The starting design was a 73-residue minibinder that presented two helices to a DUF2887 domain-containing protein from Cyanophyceae. All structures and effects on binding described here came from computer modelling of the interface, and none was measured.

Target sequence, possibly a single domain of the protein: MKTDKWFYKLFLLQPGMLAELIPGVDAHWQFSYSAQVIKETEFDFDGIFTPVTDDPTVPIVFAEVQMQTEKNFYRRFFAEIFLYLKQYEVNRPWKGLLILPSRGYNVGAELPYRELLERRVTRLYLTDLRERQNLSPI

Starting binder sequence: PPPTYVETFLQVHYRMWKIIAKENREKKAAEKAGDKKEVKRIERKADALKDQADRDFDRGLAEQKAYLARAAQ

This is the structural model for those sequences.
């Protein structure tokens, strides 16, 4: 199972914590959290955050934690997002959240997705967070 | 005060990344040597560390929940 269980454990109870991870997500927005672990493997996200409000400007958010190298990670990540948007006929903005070990971590070719990564995706790097958040030494 | 929910979440992922990286390094060497018994030993050791990280995560969430409940009184 590649589904991140700690992502599930946290966000099942506390979907609002998303706003602490993504600049631009309003802490007052309400989300329903789901993980693909409870259904078919067509989508391999650690979390999908669907707005519970009618406000069409609130985005759906797709989140994944990737702790291992993967040559085609961006290709898979964006392919799954667009398949989801098609399959569920999503008619609202979307954002991505990626949690990665470090800035240099090899997850494959970025160039085809550069504009999407710049405009729609927040990438959080665990090594940067250690330095900023003063994470426990061990 | 105990770590926040988000701090606990980020800490377990950092810890998990280090466990996975160590497992991969050790397995690569054992696989190169053809030592299937050592590969299994390394996997079991890593699994134990992952299980402990999971237990520590659950404890961290419970501690924060209890802290917030006391602070609300």
């Amino acid at each position: 199972m590649k589904t991140d269980k700690w992502f599930y454990k946290l966000f099942l109870l506390q979907p609002g914590m998303l706003a602490e991870l993504i600049p631009g997500v309003d802490a007052h927005w309400q989300f329903s959290y789901s993980a693909q672990v409870i259904k078919e493997t067509e989508f391999d996200f650690d979390g999908i955050f669907t707005p519970v409000t009618d406000d069409p400007t609130v985005p759906i958010v797709f989140a994944e934690v990737q702790m291992q190298t993967e040559k085609n990670f961006y290709r898979r990540f964006f392919a799954e997002i667009f398949l989801y948007l098609k399959q569920y006929e999503v008619n609202r903005p979307w954002k991505g959240l990626l949690i990665l070990p470090s800035r240099g971590y090899n997850v494959g070719a970025e160039l085809p997705y550069r504009e999407l990564l710049e405009r729609r995706v927040t990438r959080l790097y665990l090594t940067d967070l250690r330095e900023r958040q003063n994470l426990s030494p061990i | 005060p105990p770590p926040t929910y988000v701090e606990t979440f980020l800490q377990v992922h950092y810890r998990m990344w280090k466990i996975i990286a160590k497992e991969n390094r050790e397995k690569k060497a054992a696989e190169k040597a053809g030592d299937k018994k050592e590969v299994k030993r390394i996997e079991r050791k890593a699994d134990a560390l992952k299980d402990q990280a999971d237990r520590d995560f659950d404890r961290g969430l419970a501690e924060q929940k209890a802290y917030l409940a006391r602070a609300a009184q």

Helix 1 of the binder lay along a largely hydrophobic surface. Near its start, Y5 and V6 met the region around target M17. In the middle, F9, V12, H13 and M16 gathered around target W6, while binder L10 and Y14 faced the side formed by target L21, L126, L129 and R130. Further along, W17 and I20 reached the target loop carrying M67 and Q68. Helix 2 made a smaller, more polar contact, with D54, F57 and D58 facing target K5, W6 and K9. Each variant was built on the current lead, the best design up to that point, and compared with it.

The first variant was H13K, in the middle of helix 1. The histidine had hydrogen-bonded to target D4 and rested against target W6, V65 and L126. Predicted affinity was essentially unchanged, and the starting design remained the current lead. The lysine formed a salt bridge with D4, stayed against W6 and L126, and touched target M67 in place of V65. Its long aliphatic stem and charged tip probably offered a mix of packing and polar contact comparable to that of histidine.

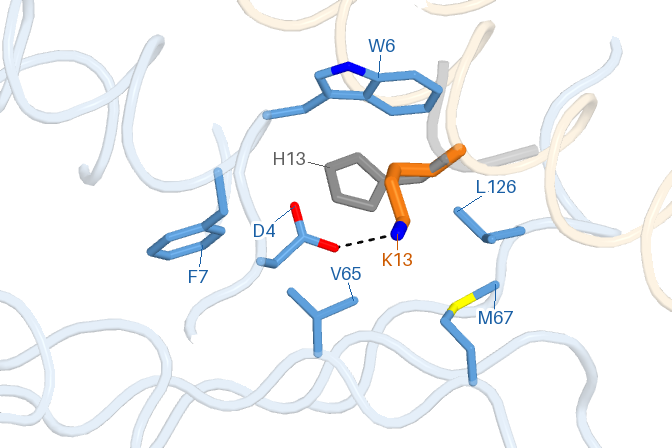
H13K is shown with the old side chain in gray, the new one in orange, and target D4, W6, F7, V65, M67 and L126 in blue. In every panel, a dashed line is a polar contact in that particular model; a bond that most other predictions lack is treated as absent in the text.

On helix 2, D54E lengthened an acidic side chain that had paired with target K5 and K9 and hydrogen-bonded to target W6. The mutation was predicted to be tolerated, without benefit, and was not kept. The modelled placement of the glutamate was too uncertain to show whether it preserved those interactions.

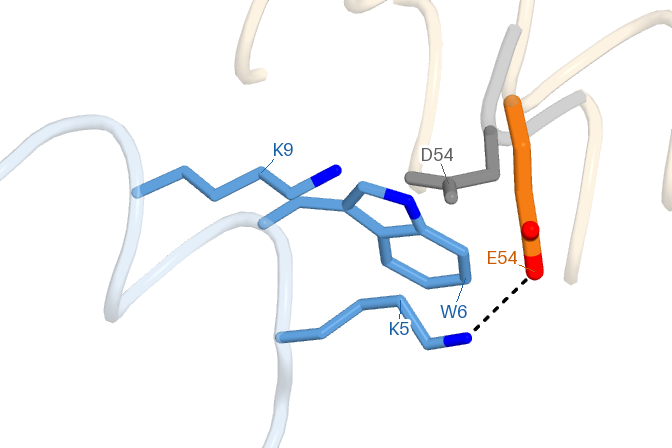
D54E is shown with target K5, W6 and K9.

Q11R placed a positive charge at a helix 1 position where glutamine had made no consistent contact with the target. It left predicted affinity about where it was, so the glutamine stayed. The arginine leaned against target L135, a peripheral contact that apparently added little.

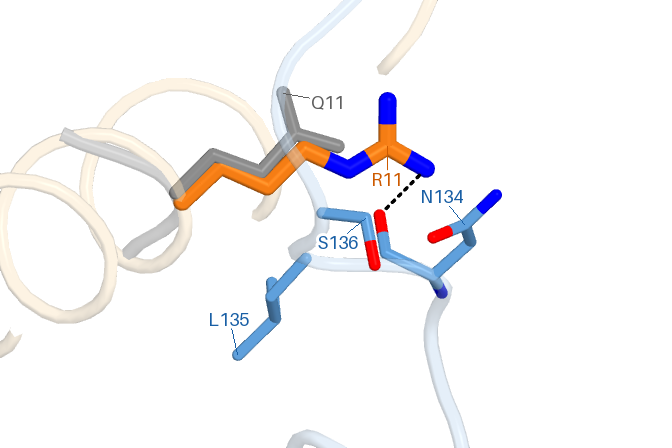
Q11R appears beside target N134, L135 and S136.

Next came D58E on helix 2, where the aspartate had formed a salt bridge with target K9. There was neither a predicted gain nor a predicted loss, and the current lead stood. Glutamate made the same bridge, suggesting that the flexible lysine could accommodate either length of acid.

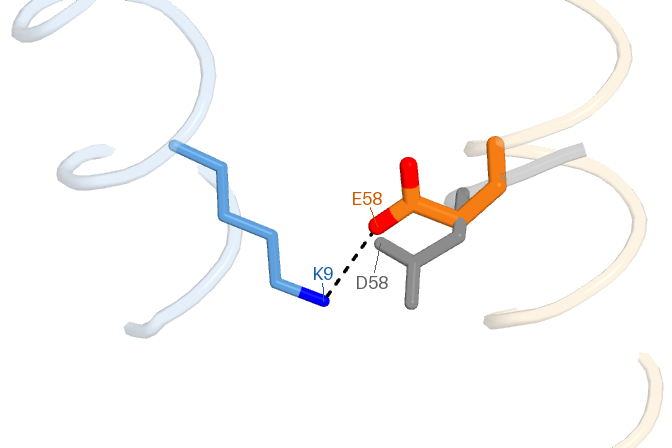
D58E is drawn with target K9.

H13L put a purely hydrophobic side chain in place of the histidine that bonded to target D4 and lay against target W6, V65 and L126. It was predicted to stabilize the complex and became the current lead. Leucine gave up the hydrogen bond, retained the nonpolar neighbours and also reached target T3, M67 and I99. Nearby, binder M16 and I20 picked up contacts with the target's N-terminus. The pocket was lined mostly by nonpolar groups, so filling it with leucine was probably worth more than a polar bond that required burying histidine or lysine.

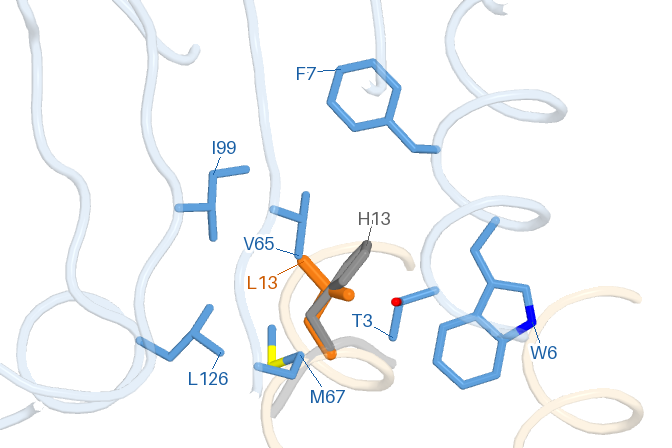
H13L is shown among target T3, W6, F7, V65, M67, I99 and L126.

F57R replaced the helix 2 aromatic ring that had rested on target W6 and K9. The change was predicted to be roughly neutral and was not carried forward. The arginine lost that packing and brought its positive charge close to K9, while helix 1 gained some contacts and shed others. These changes did not readily explain the lack of a penalty, although the result suggested that the ring was not essential.

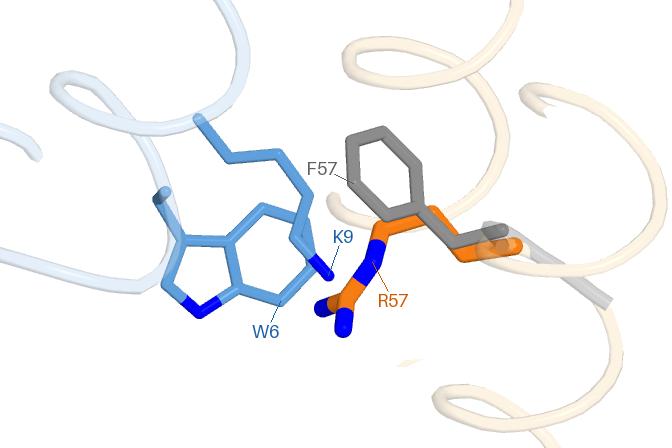
F57R appears with target W6 and K9.

Q11E+D47N+A48K changed one position on helix 1 and two on helix 2, none of which had engaged the target persistently. Predicted affinity was higher, and all three mutations passed into the current lead. E11 formed a salt bridge with target R130, whereas N47 and K48 stayed out of the interface. The new charge pair was a plausible contributor, and one that the earlier arginine could not have supplied. However, no variant separated the three mutations, so none could be credited individually.

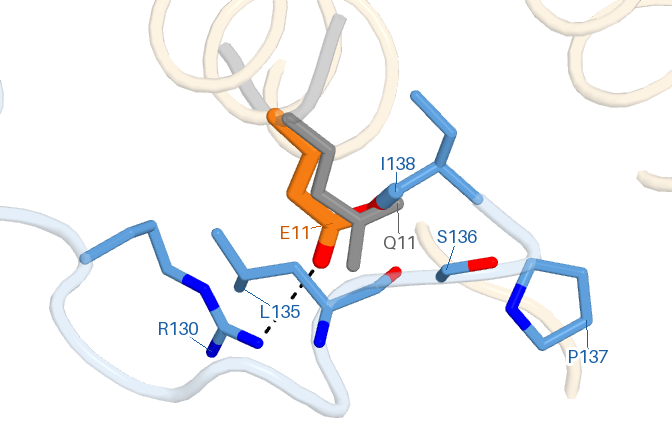
Q11E is shown with target R130, L135, S136, P137 and I138.

In Y5L+D58E+G60Q, the original tyrosine had lain against target L13 and Q14, the aspartate had paired with target K9, and the glycine had had no regular partner. The combination was predicted to destabilize the complex and was dropped. L5 touched target L10 and L13 but not Q14, E58 bridged to target K5 and K9, and Q60 found no lasting contact. Since D58E alone had been neutral in an earlier design, the loss of the broad tyrosine ring or the change at position 60 seemed the likelier cause.

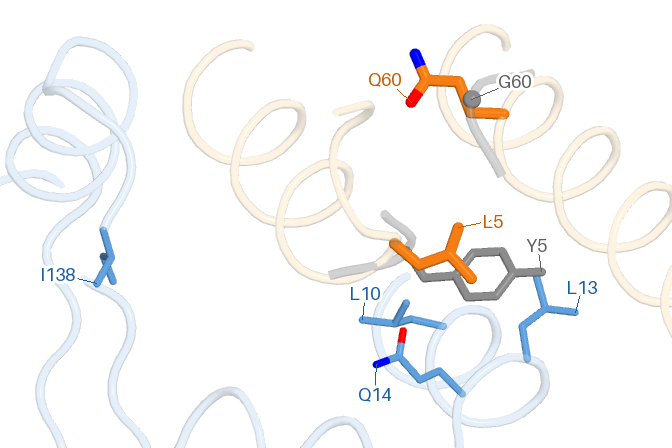
Y5L and G60Q are drawn with target L10, L13, Q14 and I138.

M16L altered the helix 1 methionine that lay against target M1, W6 and M67. The result was a predicted gain, and this variant became the current lead. Leucine held on to W6 and M67 but no longer reached M1, so added contacts did not account for the improvement. It has fewer rotatable bonds than methionine and suits a helix well, and it may have occupied the site at a lower cost in flexibility.

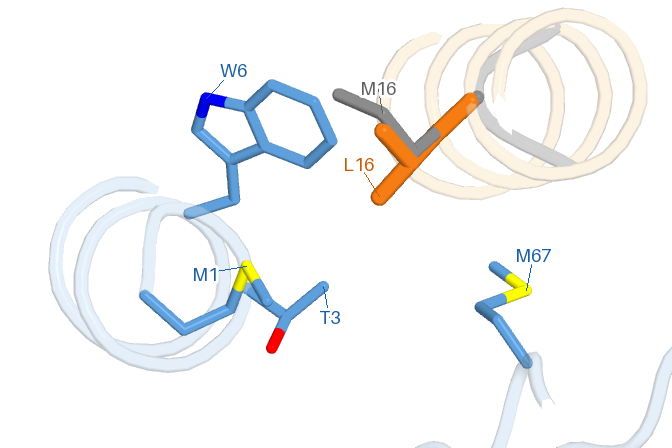
M16L is shown beside target M1, T3, W6 and M67.

L10W+L13T+L16F changed three binder leucines along helix 1. The first had touched target L129, the second had filled the pocket of target W6, V65, M67, I99 and L126, and the third had rested on W6 and M67. Predicted affinity was lower, and all three leucines were retained. The binder moved on the target, with W10 spreading across a patch that included target F7, M17 and L21, and F16 meeting the target's N-terminus. T13 reached only target F7 and L126. Poorer filling of the central pocket may have outweighed the new aromatic contacts, but the individual effects could not be separated.

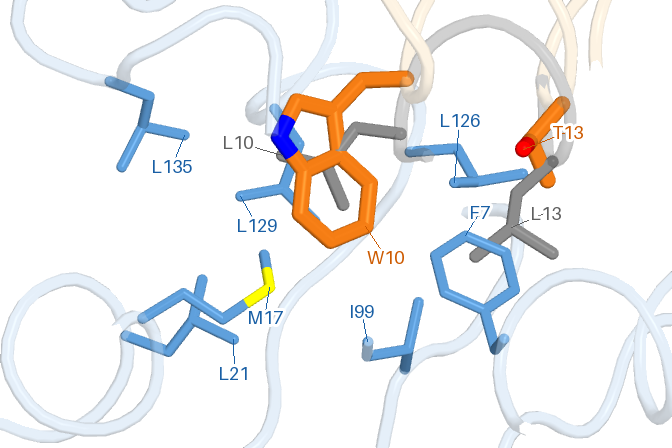
L10W and L13T appear with target F7, M17, L21, I99, L126, L129 and L135.

E31K reversed a charge far along helix 1, where the glutamate had no sustained contact with the target. It was predicted to be tolerated but brought no advantage, and was not adopted. The lysine also stayed clear of the target, which probably explained why the sign of the charge mattered so little.

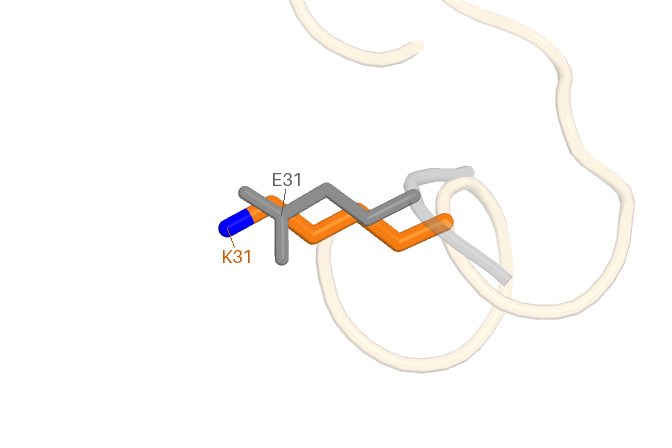
E31K is shown with no target residue near enough to be drawn.

L10T introduced a small, polar side chain where binder L10 had met target L129. A large predicted loss followed, and the leucine stayed. Threonine still touched L129, so the contacts alone did not explain the size of the effect. A shorter side chain bearing a hydroxyl would cover this nonpolar surface less well, and its beta-branching is also less favorable in a helix.

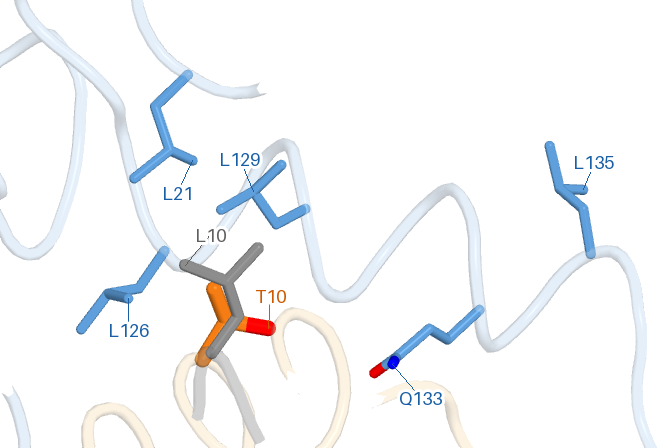
L10T is drawn among target L21, L126, L129, Q133 and L135.

With L13P, proline replaced the binder leucine seated among target W6, V65, M67, I99 and L126. This was predicted to be severely damaging and was discarded. Proline touched only target F7, the binder settled in a different position, and binder F9 came away from target W6. Proline lacks the backbone NH needed for helical hydrogen bonding, so it probably distorted helix 1 as well as vacating the pocket.

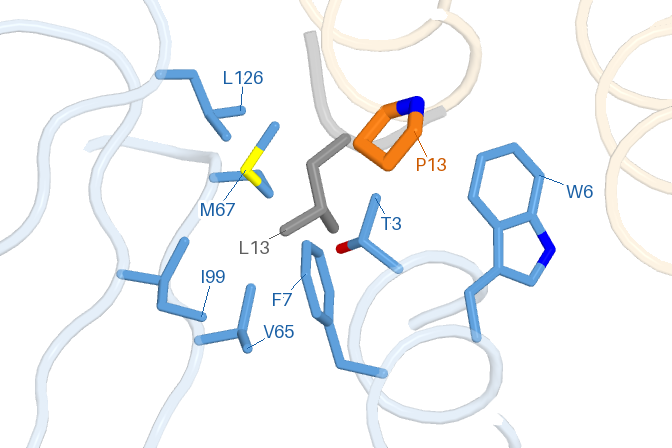
L13P is shown with target T3, W6, F7, V65, M67, I99 and L126.

L10Y exchanged the binder leucine next to target L129 for an aromatic residue. Predicted affinity was much lower, and the current lead was unchanged. Tyrosine kept the L129 contact and added target L21, so touching more of the target was no guarantee of a better fit. Taken with L10T, this suggested a site suited to leucine's shape and inhospitable to a hydroxyl. Bulk alone was a less convincing explanation, since tryptophan had been accommodated with a smaller predicted loss, albeit with other mutations and a repositioned binder.

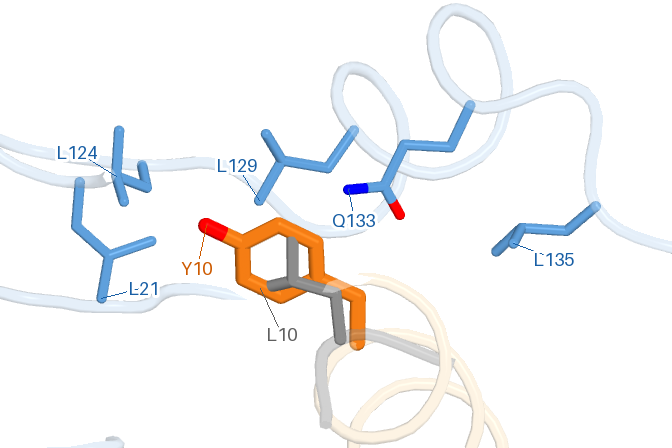
L10Y appears beside target L21, L124, L129, Q133 and L135.

L13K+I20F+D54T involved both helices. Binder L13 had occupied the central pocket, I20 had rested on target M67, and D54 had paired with target K2 and K5 while hydrogen-bonding to target W6. The set was predicted to destabilize the complex greatly and was rejected. None of the new side chains could be placed reliably. Returning lysine to position 13 plausibly surrendered the advantage of leucine, and threonine could not replace the aspartate's charge, but the share of each mutation remained unknown.

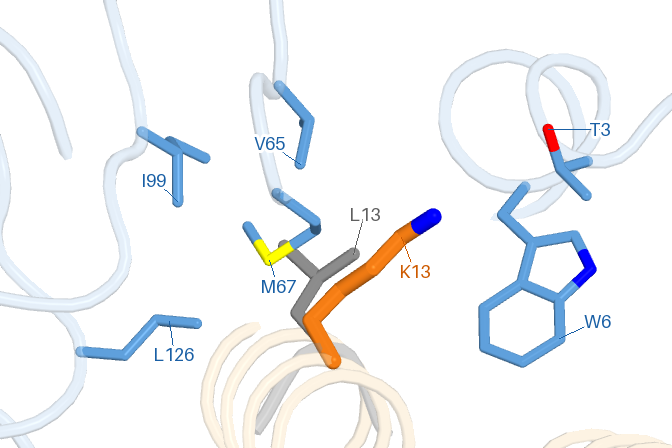
L13K is drawn with target T3, W6, V65, M67, I99 and L126.

T8I changed a threonine early in helix 1 that had no stable contact with the target. The mutation was predicted to be advantageous and joined the current lead. Isoleucine did not engage the target either, although binder E11, which by then lay against target L135, left it and regained its salt bridge with target R130. The effect was presumably indirect. Isoleucine favors a helix more than threonine does and may have steadied the segment carrying binder F9, L10 and E11.

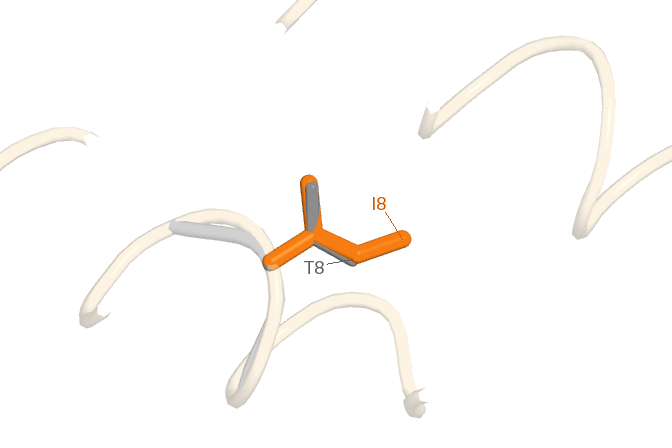
T8I is shown without target residues, as none lay close enough to draw.

L16F, this time on its own, enlarged the binder leucine that sat against target W6 and M67. It produced a predicted loss and was not kept. Phenylalanine retained both neighbours and added target T3. Like methionine before it, it reached further than leucine and fared less well, suggesting that a compact aliphatic side chain fitted this space better.

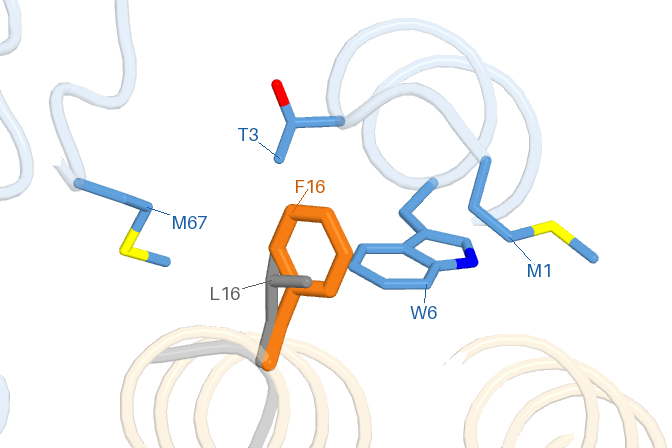
L16F appears with target M1, T3, W6 and M67.

I20S put a small hydroxyl-bearing residue where the helix 1 isoleucine had covered target M67. Predicted affinity fell sharply, and the isoleucine was retained. Serine lost M67 and only grazed target Q68. Extra contacts made by binder V6 and L13 did not compensate, probably because hydrophobic cover over this target loop helped hold that end of the interface in place.

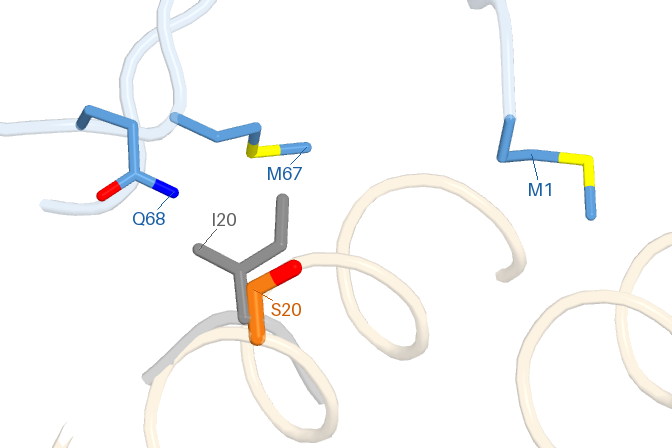
I20S is shown beside target M1, M67 and Q68.

The best design overall was the one reached with T8I. It carried T8I+Q11E+H13L+M16L+D47N+A48K, its predicted affinity was far higher than that of the starting design, and its interface was modelled with confidence.

Final binder sequence: PPPTYVEIFLEVLYRLWKIIAKENREKKAAEKAGDKKEVKRIERKANKLKDQADRDFDRGLAEQKAYLARAAQ

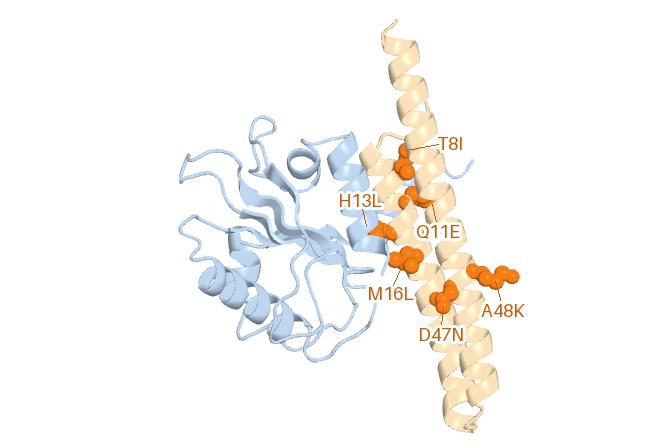
The whole final complex is shown with the target in pale blue, the binder in pale orange, and the side chains that differ from the start as orange spheres.

Against this target, the predictions favored an unbroken helix with a closely fitted hydrophobic face. Its centre was binder position 13, where leucine filled the pocket of target W6, V65, M67, I99 and L126 and did better than histidine or lysine. Among the residues tried, leucine was also preferred at position 10, against target L129, and at position 16, against target W6 and M67. Isoleucine was preferred at position 20, over target M67. Binder F9, V12, Y14 and W17 completed this face but were never varied, so their preferences remained unknown.

Around that core, the favored design set acidic residues against the target's basic ones: binder E11 with target R130, D51 with target K2, and D58 with target K9. Binder D54 and N24 added hydrogen bonds to target W6 and Q68, respectively. Helix 2 appeared more forgiving, with glutamate at 54 or 58 and arginine at 57 each predicted to be tolerated, and isoleucine at position 8 showed that a residue outside the interface could still bring a predicted gain. The predictions argued against proline in the middle of helix 1, small polar residues at 10 or 20, tyrosine at 10 and phenylalanine at 16. At those core positions, they favored medium-sized aliphatic side chains even over larger ones that touched more of the target.